Mutating a minibinder against a ketosteroid isomerase-like protein

The binder covered a patch of strands, loops and a little helix on a ketosteroid isomerase-like protein from Azospirillum, a surface that mixes charged side chains with nonpolar ones and accessible backbone. All structures and binding effects described here were computed, not measured.

Target sequence: MLRNDDDHQLVAKAVAALRDAMLAGDGATLQAMTMDQLTYGHSNSRLEDKAGFVGSLDGKNAFKALDLSDHAIQVVGDVAIARHTFDCVNNLADGKTSTAHIKVLQVWTKVDGSWKLLARQASPLPA

Starting 78-residue minibinder: SKEALKKRKKLLKELFADKNFFKRVKKEPELAKDLKELMKLKKKAEKYDKAGDDEKYSETAEQAIDLINKMQAFLFGG

The predicted pose of the binder on its target:
């Protein structure tokens, strides 16, 4: 029987794959890895639905860099809580950039053997 | 320079053609003042372009791009 160690690894891989898809602007992968019921909260408290989240990234070079660190993953049955530090460099127009340094909570749910993102919320970290 | 001006005109045209960006901006009450200011900057840039005032066009376009970037960071950052 596959146990929490296997699910823990699967969730960790899903977190990494989501980060890779976000960095790549890979809308097809973002669509496949997220629940239709997704709520995506930004560090400024804006909420987006799945269409907003995928649409903001699909086919775009939104991130110059995106690094996740300080991972903590807890699996409770078919639900997983992933927490990490999220450091990014956003591409802006005219060759300019901005940065974010935020703490992220992700809620994952297991659907037909695959882990899909159900919710994400970010909050600012102190400078 | 003539090359920098050409690039800036092209960039500004592309930014104002981004329908997804403006669709999202119009839904955000916090961005209403910024949108109003951005539209003023657009008209001002068009005026200077027609007048052939390259220096004021470039300055106005830079202000519009900076405001767009600020609004973008609000919508899609982090």
């Amino acid at each position: 029987m596959l146990r929490n160690d296997d699910d823990h690894q699967l969730v960790a891989k899903a977190v990494a794959a989501l980060r890779d898809a976000m960095l790549a602007g890979d809308g097809a992968t973002l669509q496949a890895m997220t629940m239709d019921q997704l709520t995506y909260g930004h560090s400024n408290s804006r909420l987006e639905d799945k269409a907003g989240f995928v649409g903001s990234l699909d086919g775009k070079n939104a991130f110059k860099a995106l690094d996740l660190s300080d991972h903590a993953i807890q699996v409770v049955g078919d639900v997983a809580i992933a927490r990490h530090t999220f450091d990014c460099v956003n591409n802006l127009a005219d060759g300019k950039t901005s940065t974010a340094h935020i703490k992220v909570l992700q809620v994952w749910t297991k659907v037909d053997g695959s882990w899909k993102l159900l919710a994400r919320q970010a909050s600012p970290l102190p400078a | 320079s003539k090359e920098a001006l050409k690039k800036r005109k092209k960039l500004l045209k592309e930014l104002f053609a981004d329908k997804n960006f403006f669709k999202r901006v119009k839904k955000e009450p916090e961005l209403a003042k910024d949108l109003k200011e951005l539209m003023k900057l657009k008209k001002k840039a068009e005026k200077y372009d027609k007048a052939g005032d390259d220096e004021k066009y470039s300055e106005t376009a830079e202000q519009a791009i900076d405001l767009i970037n600020k609004m973008q960071a609000f919508l899609f950052g982090g």

Each round mutated the template, meaning the best binder so far, and only a variant predicted to be better replaced it.

Round 1 tried Y57W/F74E in binder helix 4. Tyr57 had no steady target contact, while Phe74 rested against target Arg46 and hydrogen-bonded through its backbone to target Asn44. Predicted affinity was reduced. The variant could not be placed confidently, possibly because a contacting ring was lost, though neither mutation was isolated.

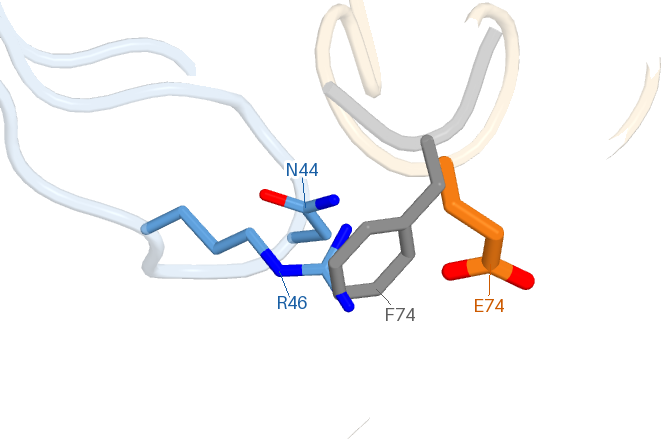
F74E with target Asn44 and Arg46, showing the old side chain in gray, the new in orange and target residues in blue. Throughout, dashed lines are the polar contacts of just the one model drawn; the discussion ignores those that don't recur across predictions.

Round 2 made E28Q in a binder loop, where Glu28 formed a salt bridge with target Arg46. The modelled hold on the target was firmer, and this became the template. Gln28 still lay against Arg46, without the charge pair. Contacts elsewhere both formed and broke, leaving no simple explanation.

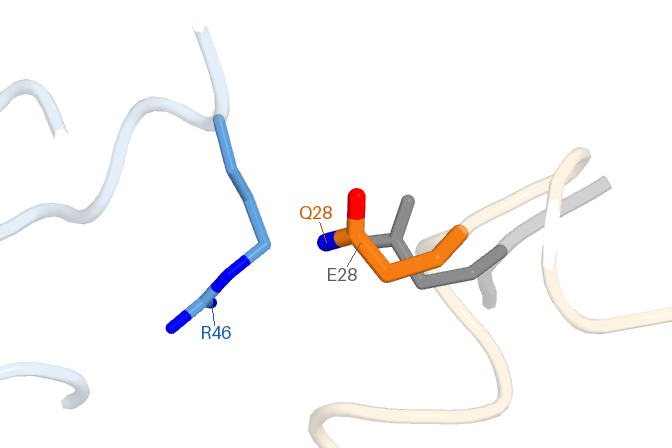
E28Q with target Arg46.

Round 3 tested L75V. Leu75 leaned on target Arg46 and hydrogen-bonded to it through the backbone. The variant was predicted to bind far less readily. Val75 kept both contacts, although binder Phe76 left target Ala62. Shorter, beta-branched valine may fit this helix end poorly.

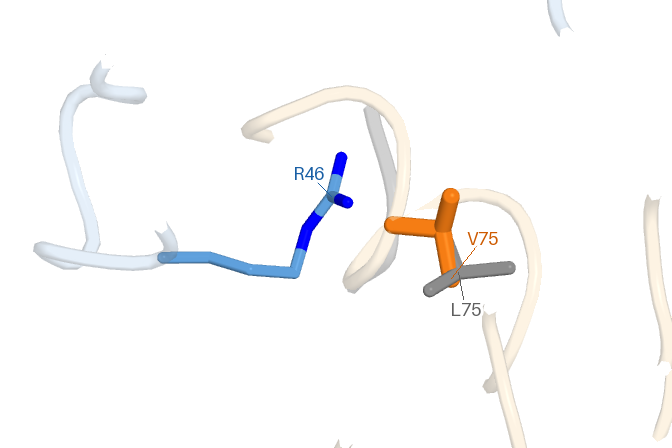
L75V with target Arg46.

Round 4 introduced D66E, lengthening an aspartate that only grazed target Lys96. Computed affinity showed no real departure from the template, so Asp66 stayed. Glu66 found no steady partner, suggesting that extra reach offered little, though binder Arg8 paired with target Asp94.

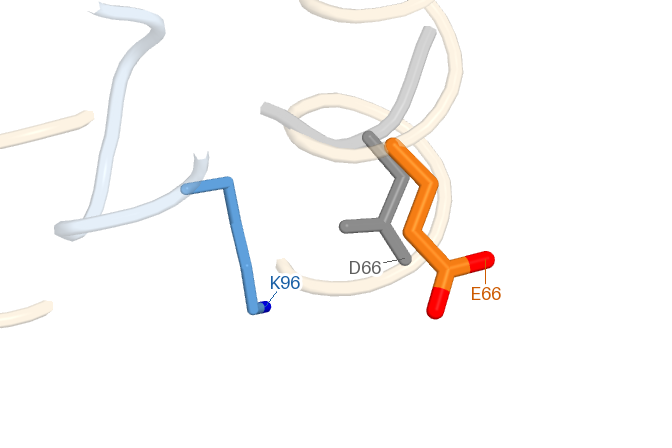
D66E with target Lys96.

Round 5 combined R24K/F74Y/F76R. Arg24 paired with target Glu48, near Arg46 and against Ser56. Phe74 touched target Asn44 and Arg46, and Phe76 contacted target His42, Ala62, Asn90 and Leu92. The trio left predicted affinity higher and was carried forward. Lys24 kept the salt bridge, Tyr74 stayed on Asn44, and Arg76 hydrogen-bonded to the backbone of target Ala62 and Asn91. Those bonds, which a phenyl ring cannot make, may have helped, but no single mutation can be credited.

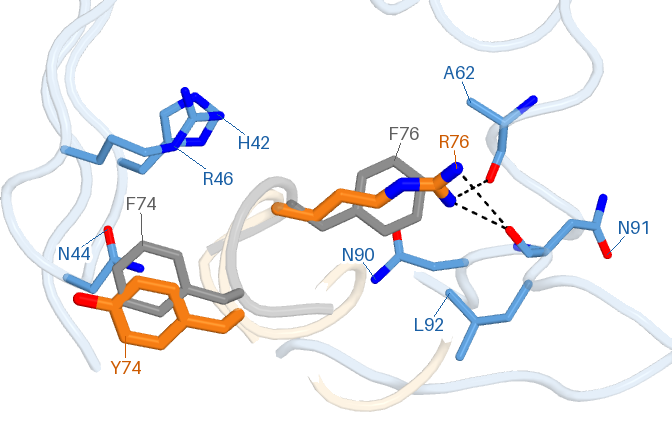
F76R and F74Y with target Asn44, Arg46, Ala62, Asn90 and Asn91.

Round 6 tried Q28S/R76H/G77M. Gln28 touched target Arg46, Arg76 bonded to target Ala62 and Asn91, and the Gly77 backbone bonded to target Ser43. The set was computed to be affinity-lowering. Met77 added contact with target Asn44, but Ser28 scarcely reached Arg46 and His76 lost both of arginine's bonds. The shorter side chains may have cost more than methionine supplied.

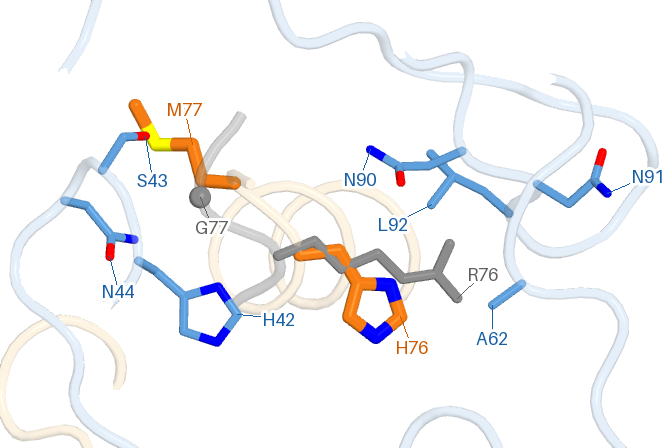
R76H and G77M with target Ser43, Asn44, Ala62, Asn90 and Asn91.

Round 7 made I65V/L75R/R76K. Ile65 brushed target Ala93 and Asp94, Leu75 lay on target Arg46, and Arg76 engaged target Ala62, Asn90 and Asn91. Predicted affinity was greatly reduced. Val65 touched Asp94 and Lys76 touched Asn90, but Arg75 placed positive charge beside Arg46, and binder Lys24 lost its salt bridge. Repulsion was a plausible contributor.

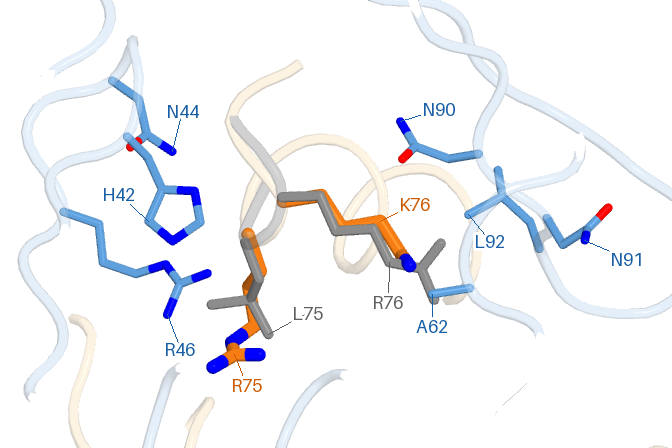
R76K and L75R with target His42, Arg46, Ala62, Asn90 and Leu92.

Round 8 tested I65K/D66S. Ile65 lightly touched target Ala93 and Asp94, and in this template Asp66 formed a salt bridge with target Lys96. The modelled hold was far looser, with no reliable placement. Removing an acid and adding a base near Lys96 may have spoiled the charge match.

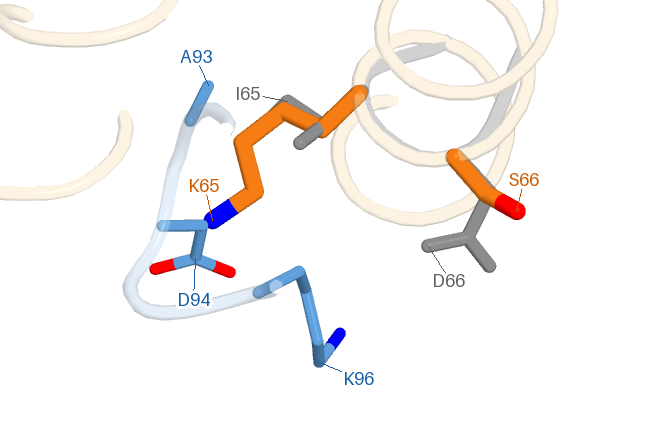
I65K/D66S laid onto the template's pose, with target Ala93, Asp94 and Lys96.

Round 9 introduced N69A in helix 4. Asn69 touched target Leu92 and Ala93 and hydrogen-bonded to the latter's backbone. The variant was predicted to bind more readily and became the template. Ala69 nestled against target Leu92 and Lys96, while binder Asp18 and Lys24 gained contacts with target Lys60 and Gly52, respectively. A small, helix-favoring side chain probably let the surfaces settle together, outweighing the lost bond.

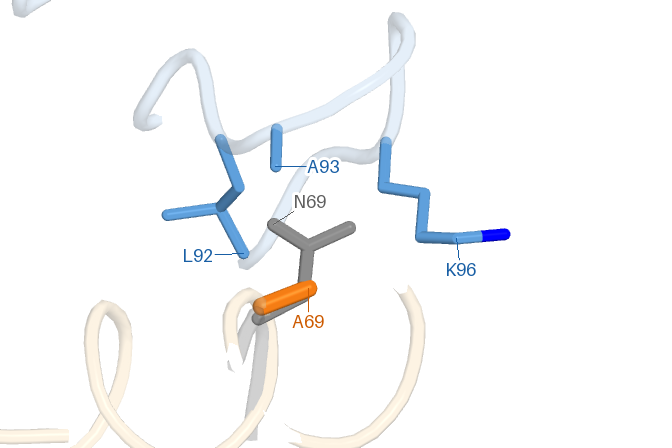
N69A with target Leu92, Ala93 and Lys96.

Round 10 combined R8Q/K24R/Q28E. Arg8 paired with target Asp94, Lys24 engaged target Glu48 and Gly52, and Gln28 touched target Arg46. Computed affinity showed a steep decline from the template. No trustworthy complex emerged, so removal of the Arg8 salt bridge was only one possible cause.

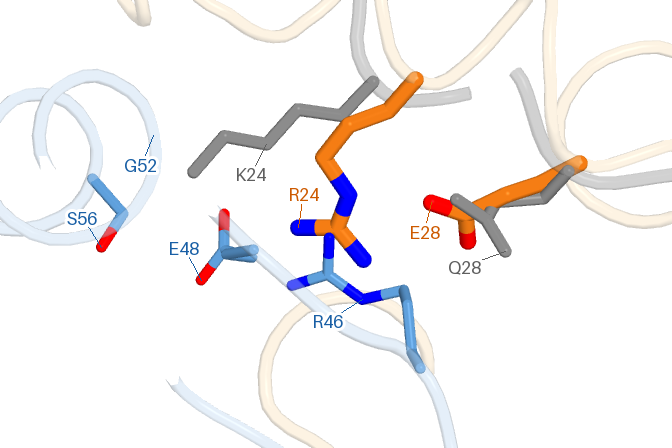
K24R and Q28E laid onto the template's pose, with target Arg46, Glu48, Gly52 and Ser56.

Round 11 tried D18F/N20V/A69G. Asp18 paired with target Lys60, Asn20 skimmed target Gly55, Ser56 and Lys60, and Ala69 met target Leu92 and Lys96. These mutations left predicted affinity much lower and the binding position uncertain. Losing a charge pair or putting flexible glycine in a helix could each have contributed.

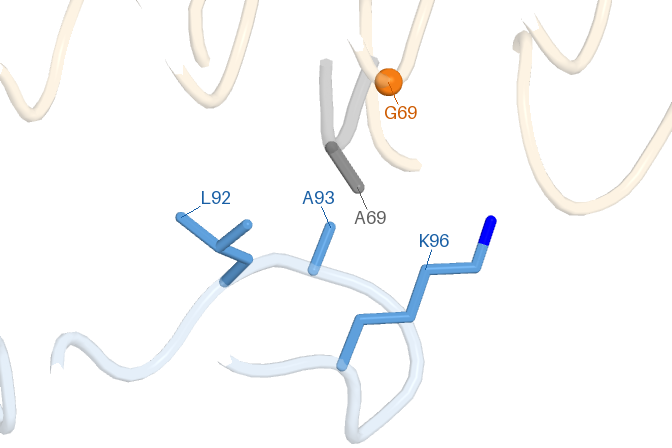
A69G with target Leu92, Ala93 and Lys96.

Round 12 made Q72W. Gln72 lay against target Leu92 and Ala93, hydrogen-bonding to the Ala93 backbone. The mutation was computed to be strongly affinity-lowering. Trp72 lost that bond and hardly touched Leu92, suggesting that the bulky ring could not fit where slender glutamine had.

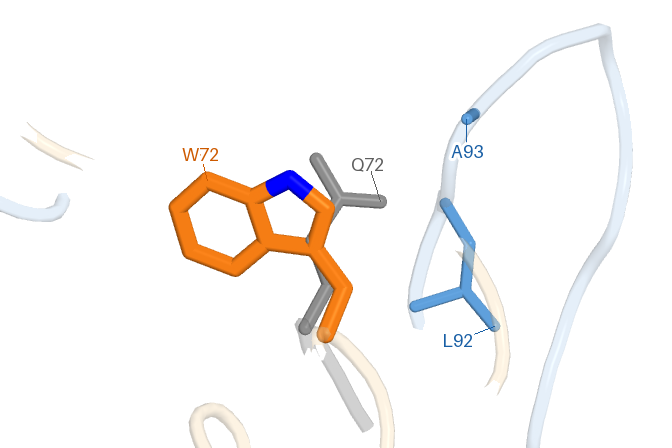
Q72W with target Leu92 and Ala93.

Round 13 tested K26R/K42R in helices 2 and 3, where neither lysine steadily contacted the target. Predicted affinity was essentially unchanged, and the template stayed. Neither arginine made steady contact, which likely explains the indifference, although a few contacts elsewhere lapsed.

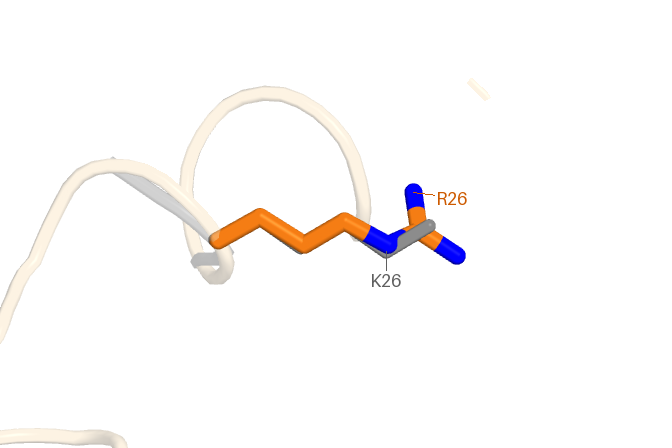
K26R, with no target residue near enough to draw.

Round 14 introduced Y74K. Tyr74 rested on target Asn44 and bonded to it through the backbone. The modelled hold was much looser than the template's. Lys74 kept the bond but lost the packing, so an aromatic ring seemed important here.

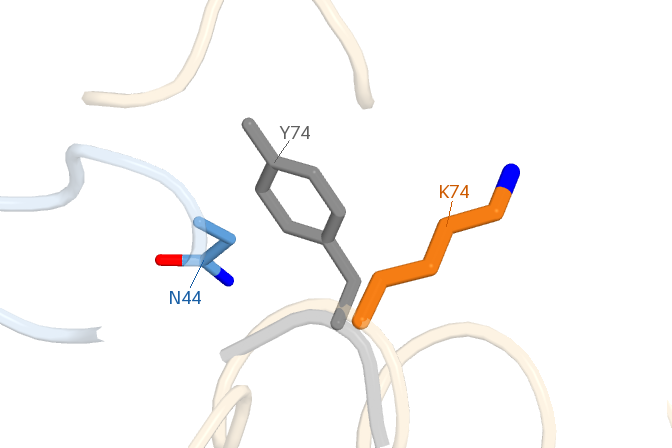
Y74K with target Asn44.

Round 15 tried R76K alone. Arg76 hydrogen-bonded to target Asn90 and the Ala62 backbone. The variant was expected to bind about as before and was not adopted. Lys76 kept the Ala62 bond and touched target Asn90 and Leu92, suggesting that either long, positive donor could serve.

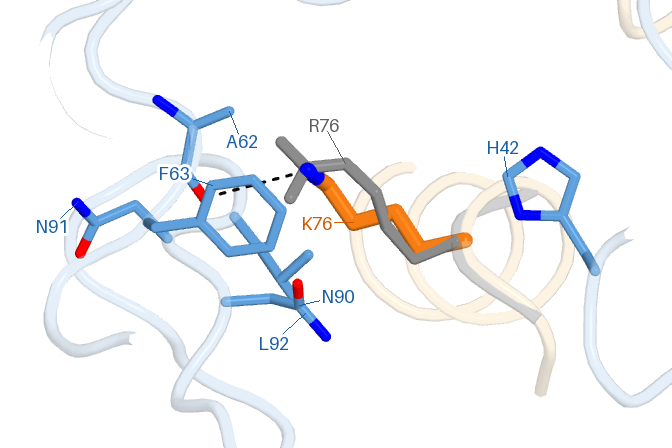
R76K with target Ala62, Asn90 and Leu92.

Round 16 made R8H/I68T. Arg8, in helix 1, paired with target Asp94, while Ile68 grazed target Ala93. Computed affinity declined from the template. Thr68 still grazed Ala93, but His8 had no steady partner and binder Leu15 left Ala93. Binder Lys7 took over the Asp94 salt bridge, apparently without making up the loss.

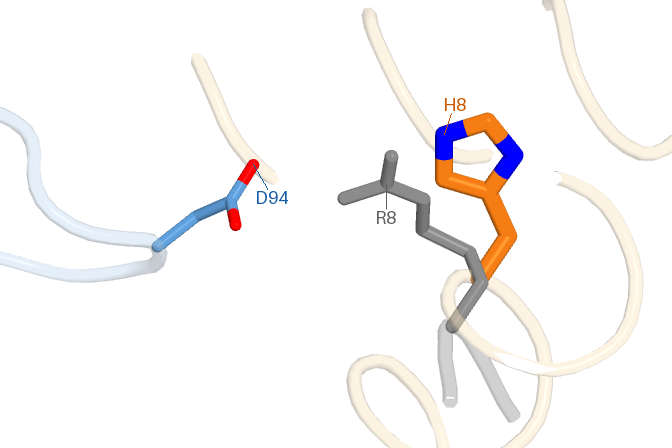
R8H with target Asp94.

Round 17 combined Q28E/Y57W. Gln28 lay against target Arg46, and Tyr57 had no steady target contact. The pair left predicted affinity higher and entered the template. Glu28 restored the salt bridge to Arg46, while Trp57 remained out of steady contact. Since the reverse change at 28 had been favored in round 2, either the altered surroundings now suited glutamate or tryptophan may have helped indirectly.

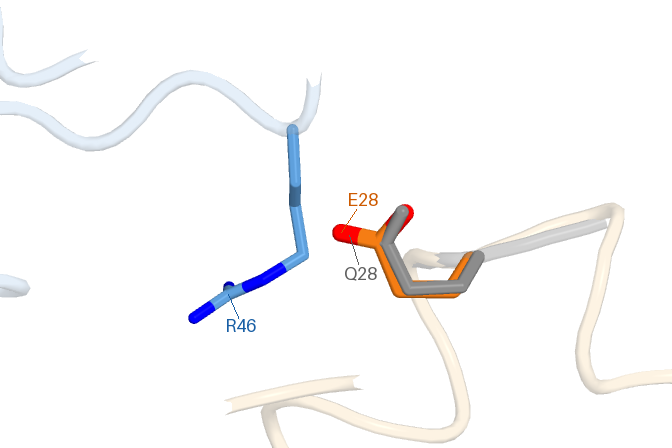
Q28E with target Arg46.

Round 18 tested K24R/G78L. Lys24 engaged target Glu48 and the Gly52 backbone, and the backbone of terminal Gly78 bonded to target Arg120. The pair was computed to be affinity-lowering. Leu78 gained packing against target Phe63, Phe86, Cys88 and Ala100, while Arg24 kept Glu48 but lost the Gly52 bond. The contacts did not clearly explain the decline.

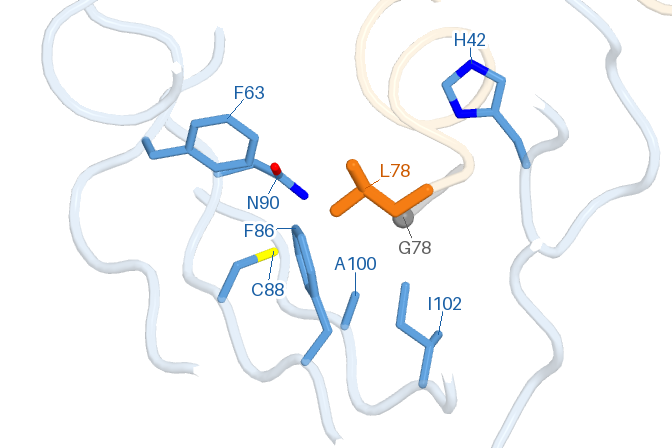
G78L with target His42, Phe63, Phe86, Cys88 and Ala100.

The best design came from round 17 and was predicted to bind far better than the start. It carried R24K/Y57W/N69A/F74Y/F76R, with position 28 back at glutamate.

Final sequence: SKEALKKRKKLLKELFADKNFFKKVKKEPELAKDLKELMKLKKKAEKYDKAGDDEKWSETAEQAIDLIAKMQAYLRGG

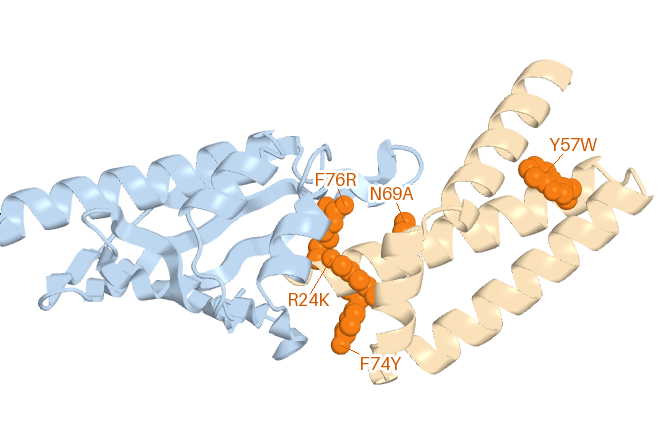
The final complex, with the target pale blue, the binder pale orange and side chains that differ from the start as orange spheres.

The predictions favored an interface carried mainly by binder helix 4 and its tail. Against the target strand around Leu92 and Ala93, they preferred small alanine at 69 and hydrogen-bonding glutamine at 72. They also favored an aromatic ring at 74 on target Asn44, leucine at 75 on target Arg46, and arginine or lysine at 76 reaching the backbone of target Ala62. Less certain, because it came from combined mutations, was the support for glycines at 77 and 78 and for salt bridges from binder Arg8, Lys24, Glu28 and Asp66 to target Asp94, Glu48, Arg46 and Lys96, respectively. The clearest predicted liabilities were tryptophan at 72, lysine at 74 and valine at 75, with positive charge at 75 also suspect.